Researcher: The target is a GGDEF domain-containing protein from Klebsiella pneumoniae: LMTDESLRKAKKKKNTFCVLIIDLDNFKPINDNFGHSEGNEVLCNFADMLEDLSSSKSVVARLGGDEFGVLLPESTYKEAEEFLHKLRAGITSYNLNSQKKYNIDFSAGIIEYDEKIHTECSAIMQDADERMYEIKKGKR

The starting nanobody is: DVQLQASGGGSVQAGGSLRLSCVASQNLKRFYVMGWYRQVPGSQRERVALIIGPYLLYAGSVEGRFTISRDNAKNSIYLQMNNLKPEDSAVYYCRALAGGQYWGQGTQVTVSS

A model of the two together, with the target as the first chain:
Amino acid sequence: LMTDESLRKAKKKKNTFCVLIIDLDNFKPINDNFGHSEGNEVLCNFADMLEDLSSSKSVVARLGGDEFGVLLPESTYKEAEEFLHKLRAGITSYNLNSQKKYNIDFSAGIIEYDEKIHTECSAIMQDADERMYEIKKGKR
Amino acid sequence: DVQLQASGGGSVQAGGSLRLSCVASQNLKRFYVMGWYRQVPGSQRERVALIIGPYLLYAGSVEGRFTISRDNAKNSIYLQMNNLKPEDSAVYYCRALAGGQYWGQGTQVTVSS
Repeated sequence: LMTDESLRKAKKKKNTFCVLIIDLDNFKPINDNFGHSEGNEVLCNFADMLEDLSSSKSVVARLGGDEFGVLLPESTYKEAEEFLHKLRAGITSYNLNSQKKYNIDFSAGIIEYDEKIHTECSAIMQDADERMYEIKKGKR
Repeated sequence: DVQLQASGGGSVQAGGSLRLSCVASQNLKRFYVMGWYRQVPGSQRERVALIIGPYLLYAGSVEGRFTISRDNAKNSIYLQMNNLKPEDSAVYYCRALAGGQYWGQGTQVTVSS
């Protein structure tokens, strides 16, 4: 789970790191059209993919209904983008091979730690939330 | 329902090679993530090699020595392990995601110095 403790440890090491905030696009229609059991299966499949892409030092957490957070310790913004490219490839493969009547997709925000801006763990999470909001608006 | 049957483990001296095989009960095209994990007693399972979409991902400790591959006709996933080291000793597990997560039974690899 992504917690204040996890963020504090990453900040204390004075290494660059990134936080990803990821949200499943149009998740409510999957629940509405195919039922909550189907929606829960989607959430589990997505979480499993995030876990497979993550290293042992990363933290994957479910933040809410269809929102996930990933802490990538010792990472640059470019490395966080590469993580998202691989996640996109996995989602593409899932959609091509699942034989479901729907496709899944996601929106993501990347926050690279900046000591001058992120003086407390809550500031990092607030920044990530704001970027996610902007990305979801832009995609809609 | 997906069943994964792993085999090919054994004992080998350092510098040797082994090839692990994993046969799936269903068409590999269903799998959007597939690969190998390993576990040393007292530790969590760690990722060794994965196929995800067009990407092949390797743990840093095995890159250049291990090669993951698939054979759709045989519904099989392989791990070729070359230049084995004592620290590669572990139980190796086949793993797949196909509308759920699936694990094979482990196959023991023991590398003696």

Modeller: All the structures and binding outcomes here are computed predictions rather than measurements.

Researcher: With each chain numbered sequentially, what does L28I/L97K do to the binder?

Modeller: Predicted affinity is higher. In CDR3, L97 rests against target D48 and M49, whereas the new lysine forms salt bridges with target D48 and D52. Position 28, in CDR1, has no consistent contact either way. A positive charge beside an acidic patch is the likely explanation, though the step does not separate the substitutions. Both are kept in the parent sequence, the best design so far.

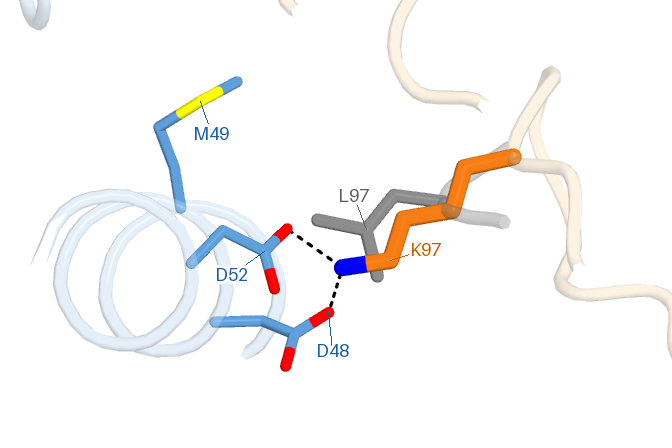
L97K beside target D48, M49 and D52, with the old side chain gray, the new one orange and target residues blue. The close-ups each come from a single predicted structure, whose polar contacts are dashed; a bond that most other predictions lack is treated as absent in the text.

Researcher: What about Y32V/K97Y?

Modeller: It is a far poorer predicted binder. In the parent sequence, Y32 of CDR1 lies against target M49, S93 and Y94. Removing its ring along with the lysine's charge may weaken both patches, but the variant has no reliable pose to confirm that.

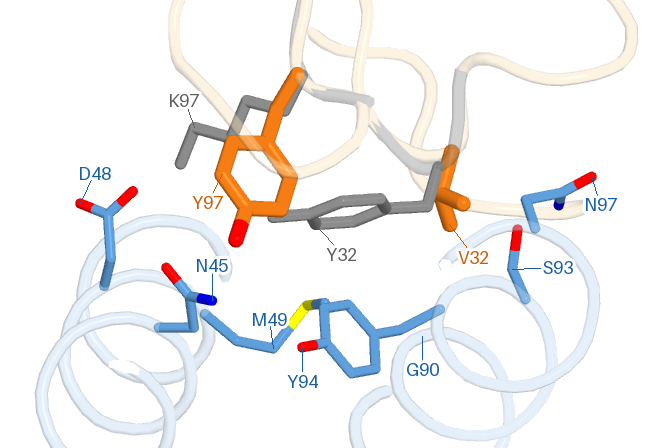
Y32V/K97Y laid onto the parent sequence's pose, near target D48, M49, S93 and Y94.

Researcher: And Y32L/I52V?

Modeller: The predicted effect is strongly negative. Binder I52, in CDR2, touches target M49, D52 and L53. Both replacements are hydrophobic but smaller, so they may leave gaps, although the variant's placement is uncertain.

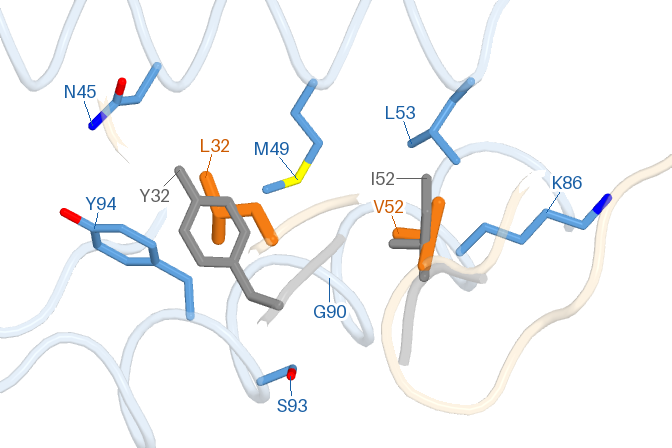
Y32L/I52V with target M49, L53, S93 and Y94.

Researcher: How does K29N/Y32N fare?

Modeller: Predicted affinity is lower. CDR1 position 29 only grazes target N97, before and after. Binder N32 still meets target S93 and Y94 but loses M49, and binder Q101 loses its hydrogen bond to target D48. Uncovering the hydrophobic methionine is a plausible cost.

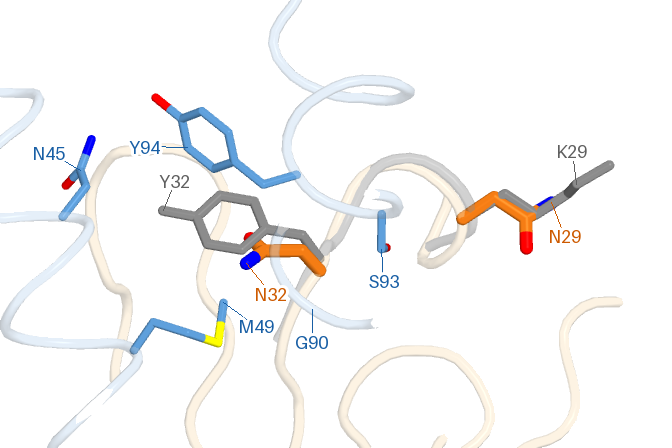
K29N/Y32N with target M49, S93 and Y94.

Researcher: What happens with R30S/Y32F?

Modeller: It is much less likely to bind, by the model. In CDR1, R30 has only marginal contact with target N97, while phenylalanine keeps the ring of binder Y32 and drops its hydroxyl. No dependable pose emerges, and the old contacts do not explain so large a decline.

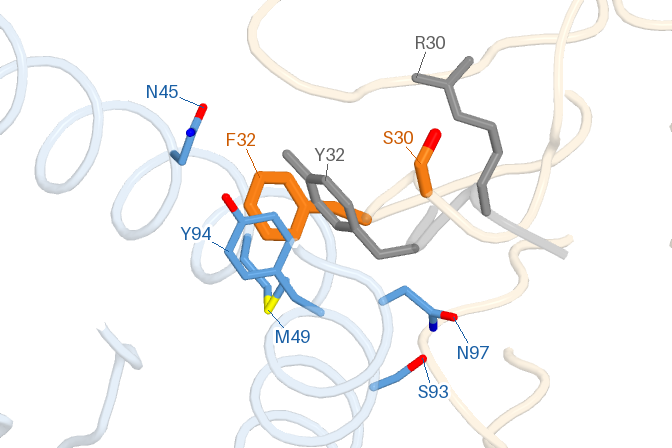
R30S/Y32F near target M49, Y94 and N97.

Researcher: What does L50I/G53A/K97R give?

Modeller: The modelled interface deteriorates sharply. In CDR2, L50 leans on target D52 and G53 skims target A89 and S93. The substitutions move a branch point, add a methyl group and enlarge the charged group facing the target's aspartates. Keeping the positive charge is not enough here, but without a trustworthy pose the cause stays open.

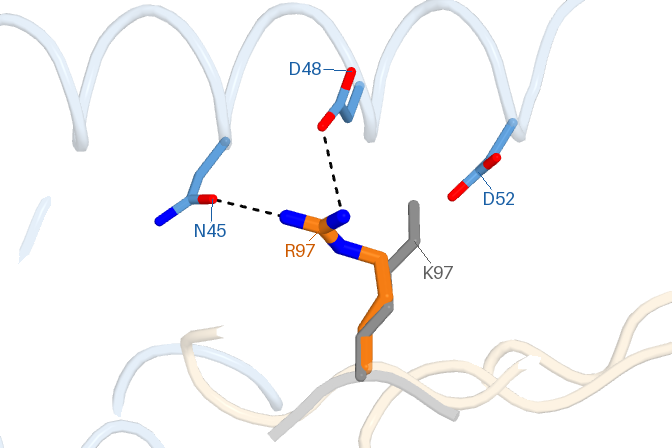
K97R beside target N45, D48 and D52.

Researcher: And R30Y/Y32E?

Modeller: Predicted affinity is far lower, and the binder cannot be placed with confidence. Glutamate puts a negative charge where a ring covers target M49, near an already acidic surface. That looks unfavorable, though replacing binder R30 may also matter.

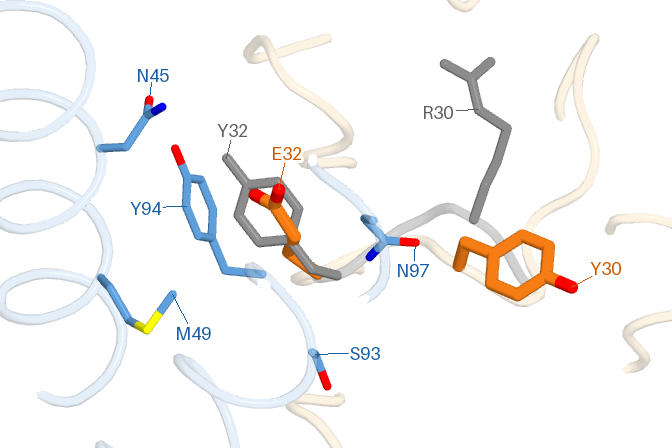
R30Y/Y32E near target M49, Y94 and N97.

Researcher: What comes of Y32N/L57V?

Modeller: The predicted effect is negative. L57, in CDR2, contacts target L53 and K86, and the shorter valine may not reach them. The binder also loses its ring over target M49. The new contacts are too uncertain to say which matters more.

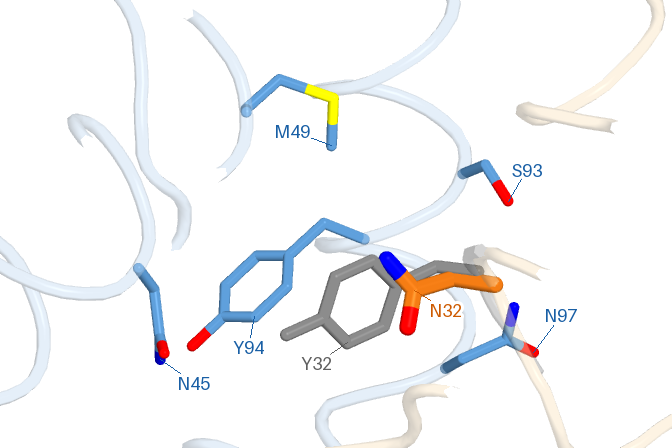
Y32N with target M49, S93 and Y94.

Researcher: How about Y32R/P54Y/K97Y?

Modeller: That is a much poorer predicted binder, with no settled pose. It gives up the Y32 ring, the K97 charge and a CDR2 proline that sits against target A89. Proline also restricts the backbone, so the loop's shape may change along with its chemistry.

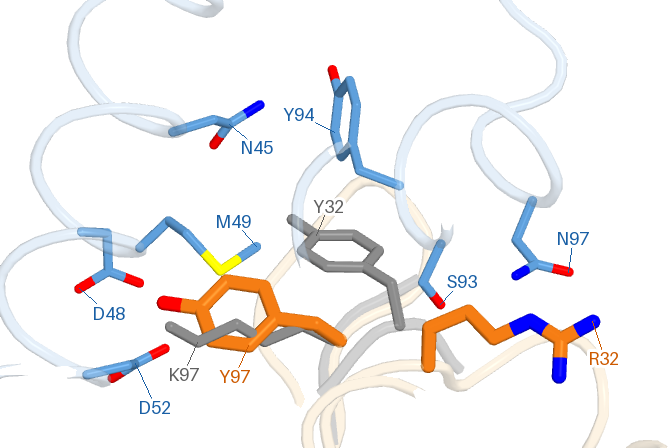
Y32R/K97Y laid onto the parent sequence's pose, near target D48, M49, D52 and Y94.

Researcher: What does V33I do alone?

Modeller: The design is less likely to bind, by the model. V33, in CDR1, only brushes target M49 and D52. Isoleucine adds bulk while still branching next to the backbone, which might fit awkwardly, but there is no reliable structure to show it.

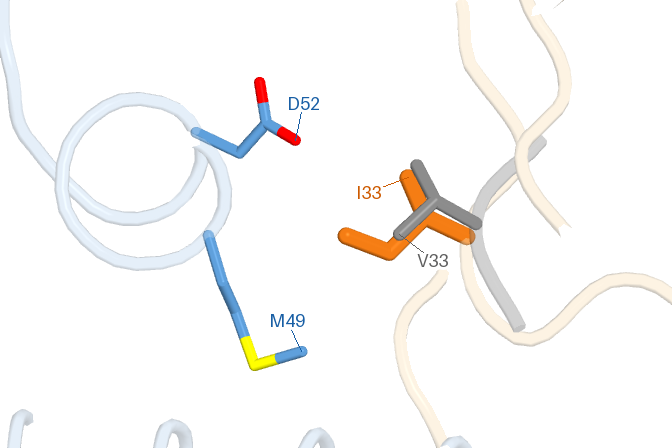
V33I beside target M49 and D52.

Researcher: And I52F?

Modeller: The modelled interface improves. Phenylalanine keeps the isoleucine's contacts with target M49, D52 and L53 and also reaches G90. Glycine leaves room on a helix surface, which the ring plausibly fills. That seems to outweigh the loss of binder L57's contact with target K86, and of hydrogen bonds from binder R47 to the target S54 backbone and binder Q101 to target D48. I52F joins the parent sequence.

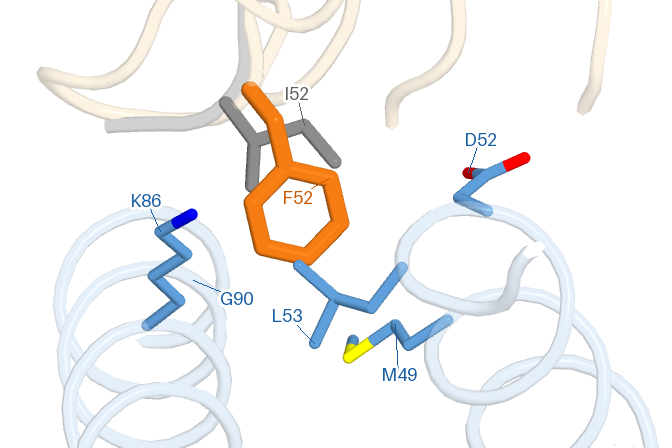
I52F among target M49, D52, L53 and G90.

Researcher: What about F52V?

Modeller: Predicted affinity is lower. Valine retains only target L53. Binder V33 now meets target M49, and binder L57 and Q101 recover their lost contacts, but this does not compensate. Since phenylalanine beats both isoleucine and valine, the site appears to favor a larger side chain, and F52 stays.

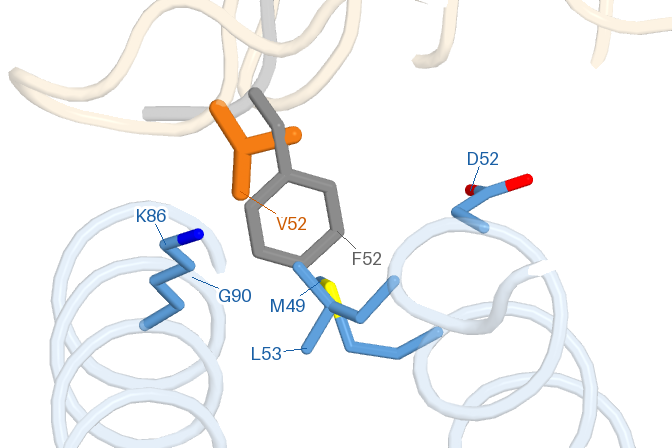
F52V among target M49, D52, L53 and G90.

Researcher: How does K29S/Y32N/V33Y turn out?

Modeller: It is a better predicted binder. The new Y33 lies against target M49 and hydrogen-bonds to target D52. Binder N32 keeps only target S93, and binder S29 has no stable contact. Y33 may take over covering the methionine, which would explain why Y32N is tolerated here, though no substitution is isolated.

Nearby contacts shift too. Binder R30 settles against target N97, and framework Y37 against target D52. Binder F52 leaves target M49 and D52, while binder K97 trades its salt bridge with target D52 for a hydrogen bond to target N45. All three substitutions enter the parent sequence.

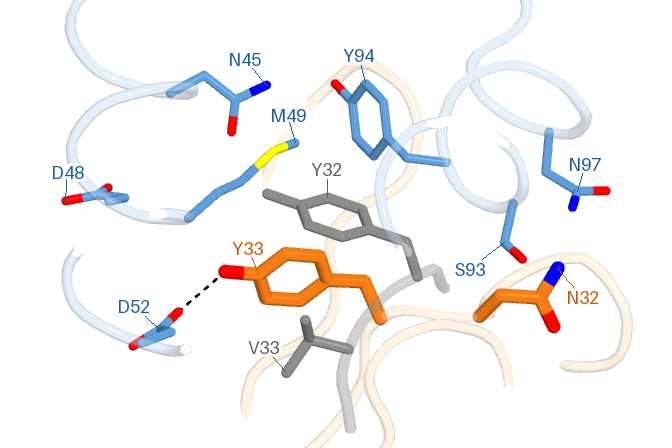
Y32N/V33Y with target M49, D52, S93 and Y94.

Researcher: What does A98L/G99V do in CDR3?

Modeller: The modelled interface deteriorates. Binder L98 presses on target N97 and S98, which alanine only skims. Binder V99 meets target S98 and K100, but the glycine's backbone hydrogen bond to target Y94 disappears. CDR1 gains hydrogen bonds, from N32 to target S93 and from Y33 to the target G90 and Y94 backbone, yet loses its packing against target M49, S93 and N97. The added bulk may push the binder out of a better fit.

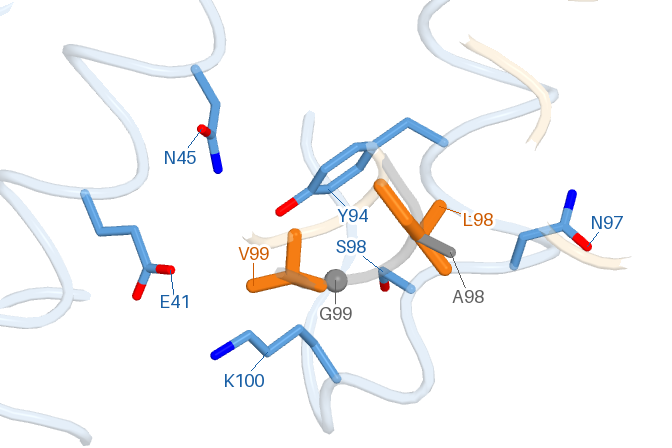
A98L/G99V near target Y94, N97, S98 and K100.

Researcher: And G53A/A98L/G99V?

Modeller: Predicted affinity is much lower than for the parent sequence. Binder G53 lightly touches target G90 and S93, whereas alanine makes no lasting contact. Binder L98 and V99 meet target N97 and S98 respectively, but the bond to target Y94 is again missing. Binder R30, Y33 and Y37 also lose their packing against target N97, M49 and D52. Only G53A differs from the previous step, so it appears to add harm in this setting, perhaps because the loop needs glycine's small size or flexibility.

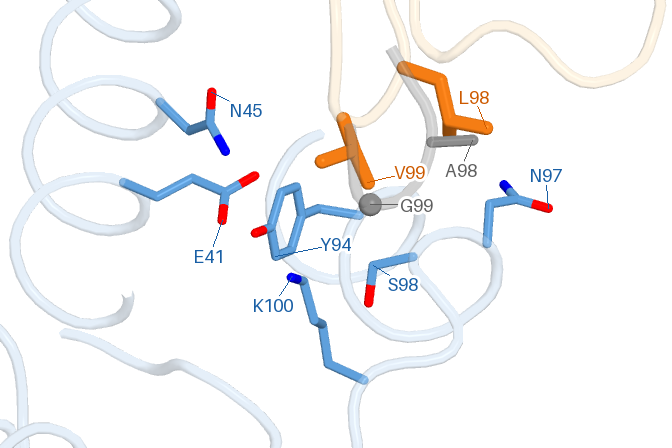
A98L/G99V in the variant carrying G53A, near target Y94, N97 and S98.

Researcher: What happens with R30I?

Modeller: The predicted effect is large and negative. Arginine rests against target N97, which isoleucine scarcely reaches, and binder G99 loses its backbone bond to target Y94. New packing of binder F52 with target M49 and binder K97 with target N45 does not make up for it. Arginine's length and polarity probably suit this polar edge better.

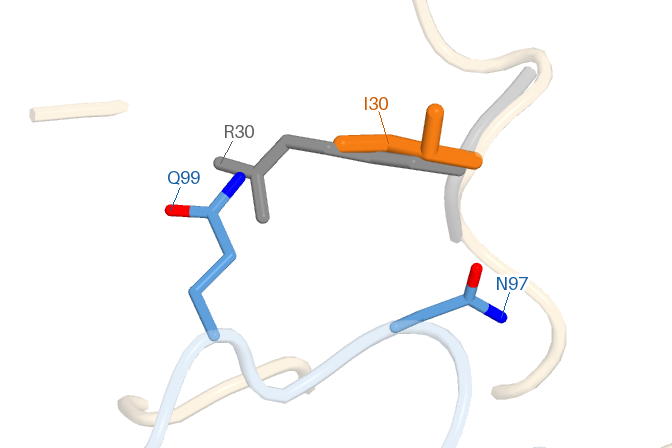
R30I beside target N97 and Q99.

Researcher: Which design is best overall?

Modeller: It carries L28I/K29S/Y32N/V33Y/I52F/L97K and is a far better predicted binder than the start, with moderate confidence in its modelled interface. Its sequence is: DVQLQASGGGSVQAGGSLRLSCVASQNISRFNYMGWYRQVPGSQRERVALIFGPYLLYAGSVEGRFTISRDNAKNSIYLQMNNLKPEDSAVYYCRAKAGGQYWGQGTQVTVSS

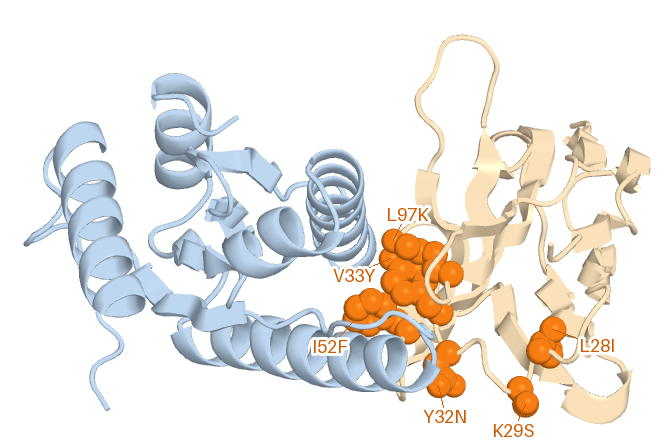
The whole final complex, with the target pale blue, the binder pale orange and side chains that differ from the start as orange spheres.

Researcher: What does this target want from a binder?

Modeller: The predictions favor positive charges and hydrogen-bond donors around target D48 and D52. Binder R95 forms salt bridges with both, binder Y33 and Y37 hydrogen-bond to D52, and framework R47 bonds to its backbone. Binder K97 reaches target N45 nearby.

They also favor aromatic cover for the neighboring hydrophobic surface: tyrosine at binder position 33 over target M49, and phenylalanine at 52 against target L53 and G90. Binder L50, P54, Y55 and L57 complete the CDR2 packing. At the edge, the model prefers arginine at binder position 30 against target N97, and glycine at 99, whose backbone bonds to target Y94.

The predictions argue against shrinking binder position 52, placing isoleucine at 30 or 33, and adding bulk at 53 or at 98 and 99 together. Replacing binder Y32 is favored only in the combination that supplies a tyrosine at 33, which suggests keeping a ring over target M49.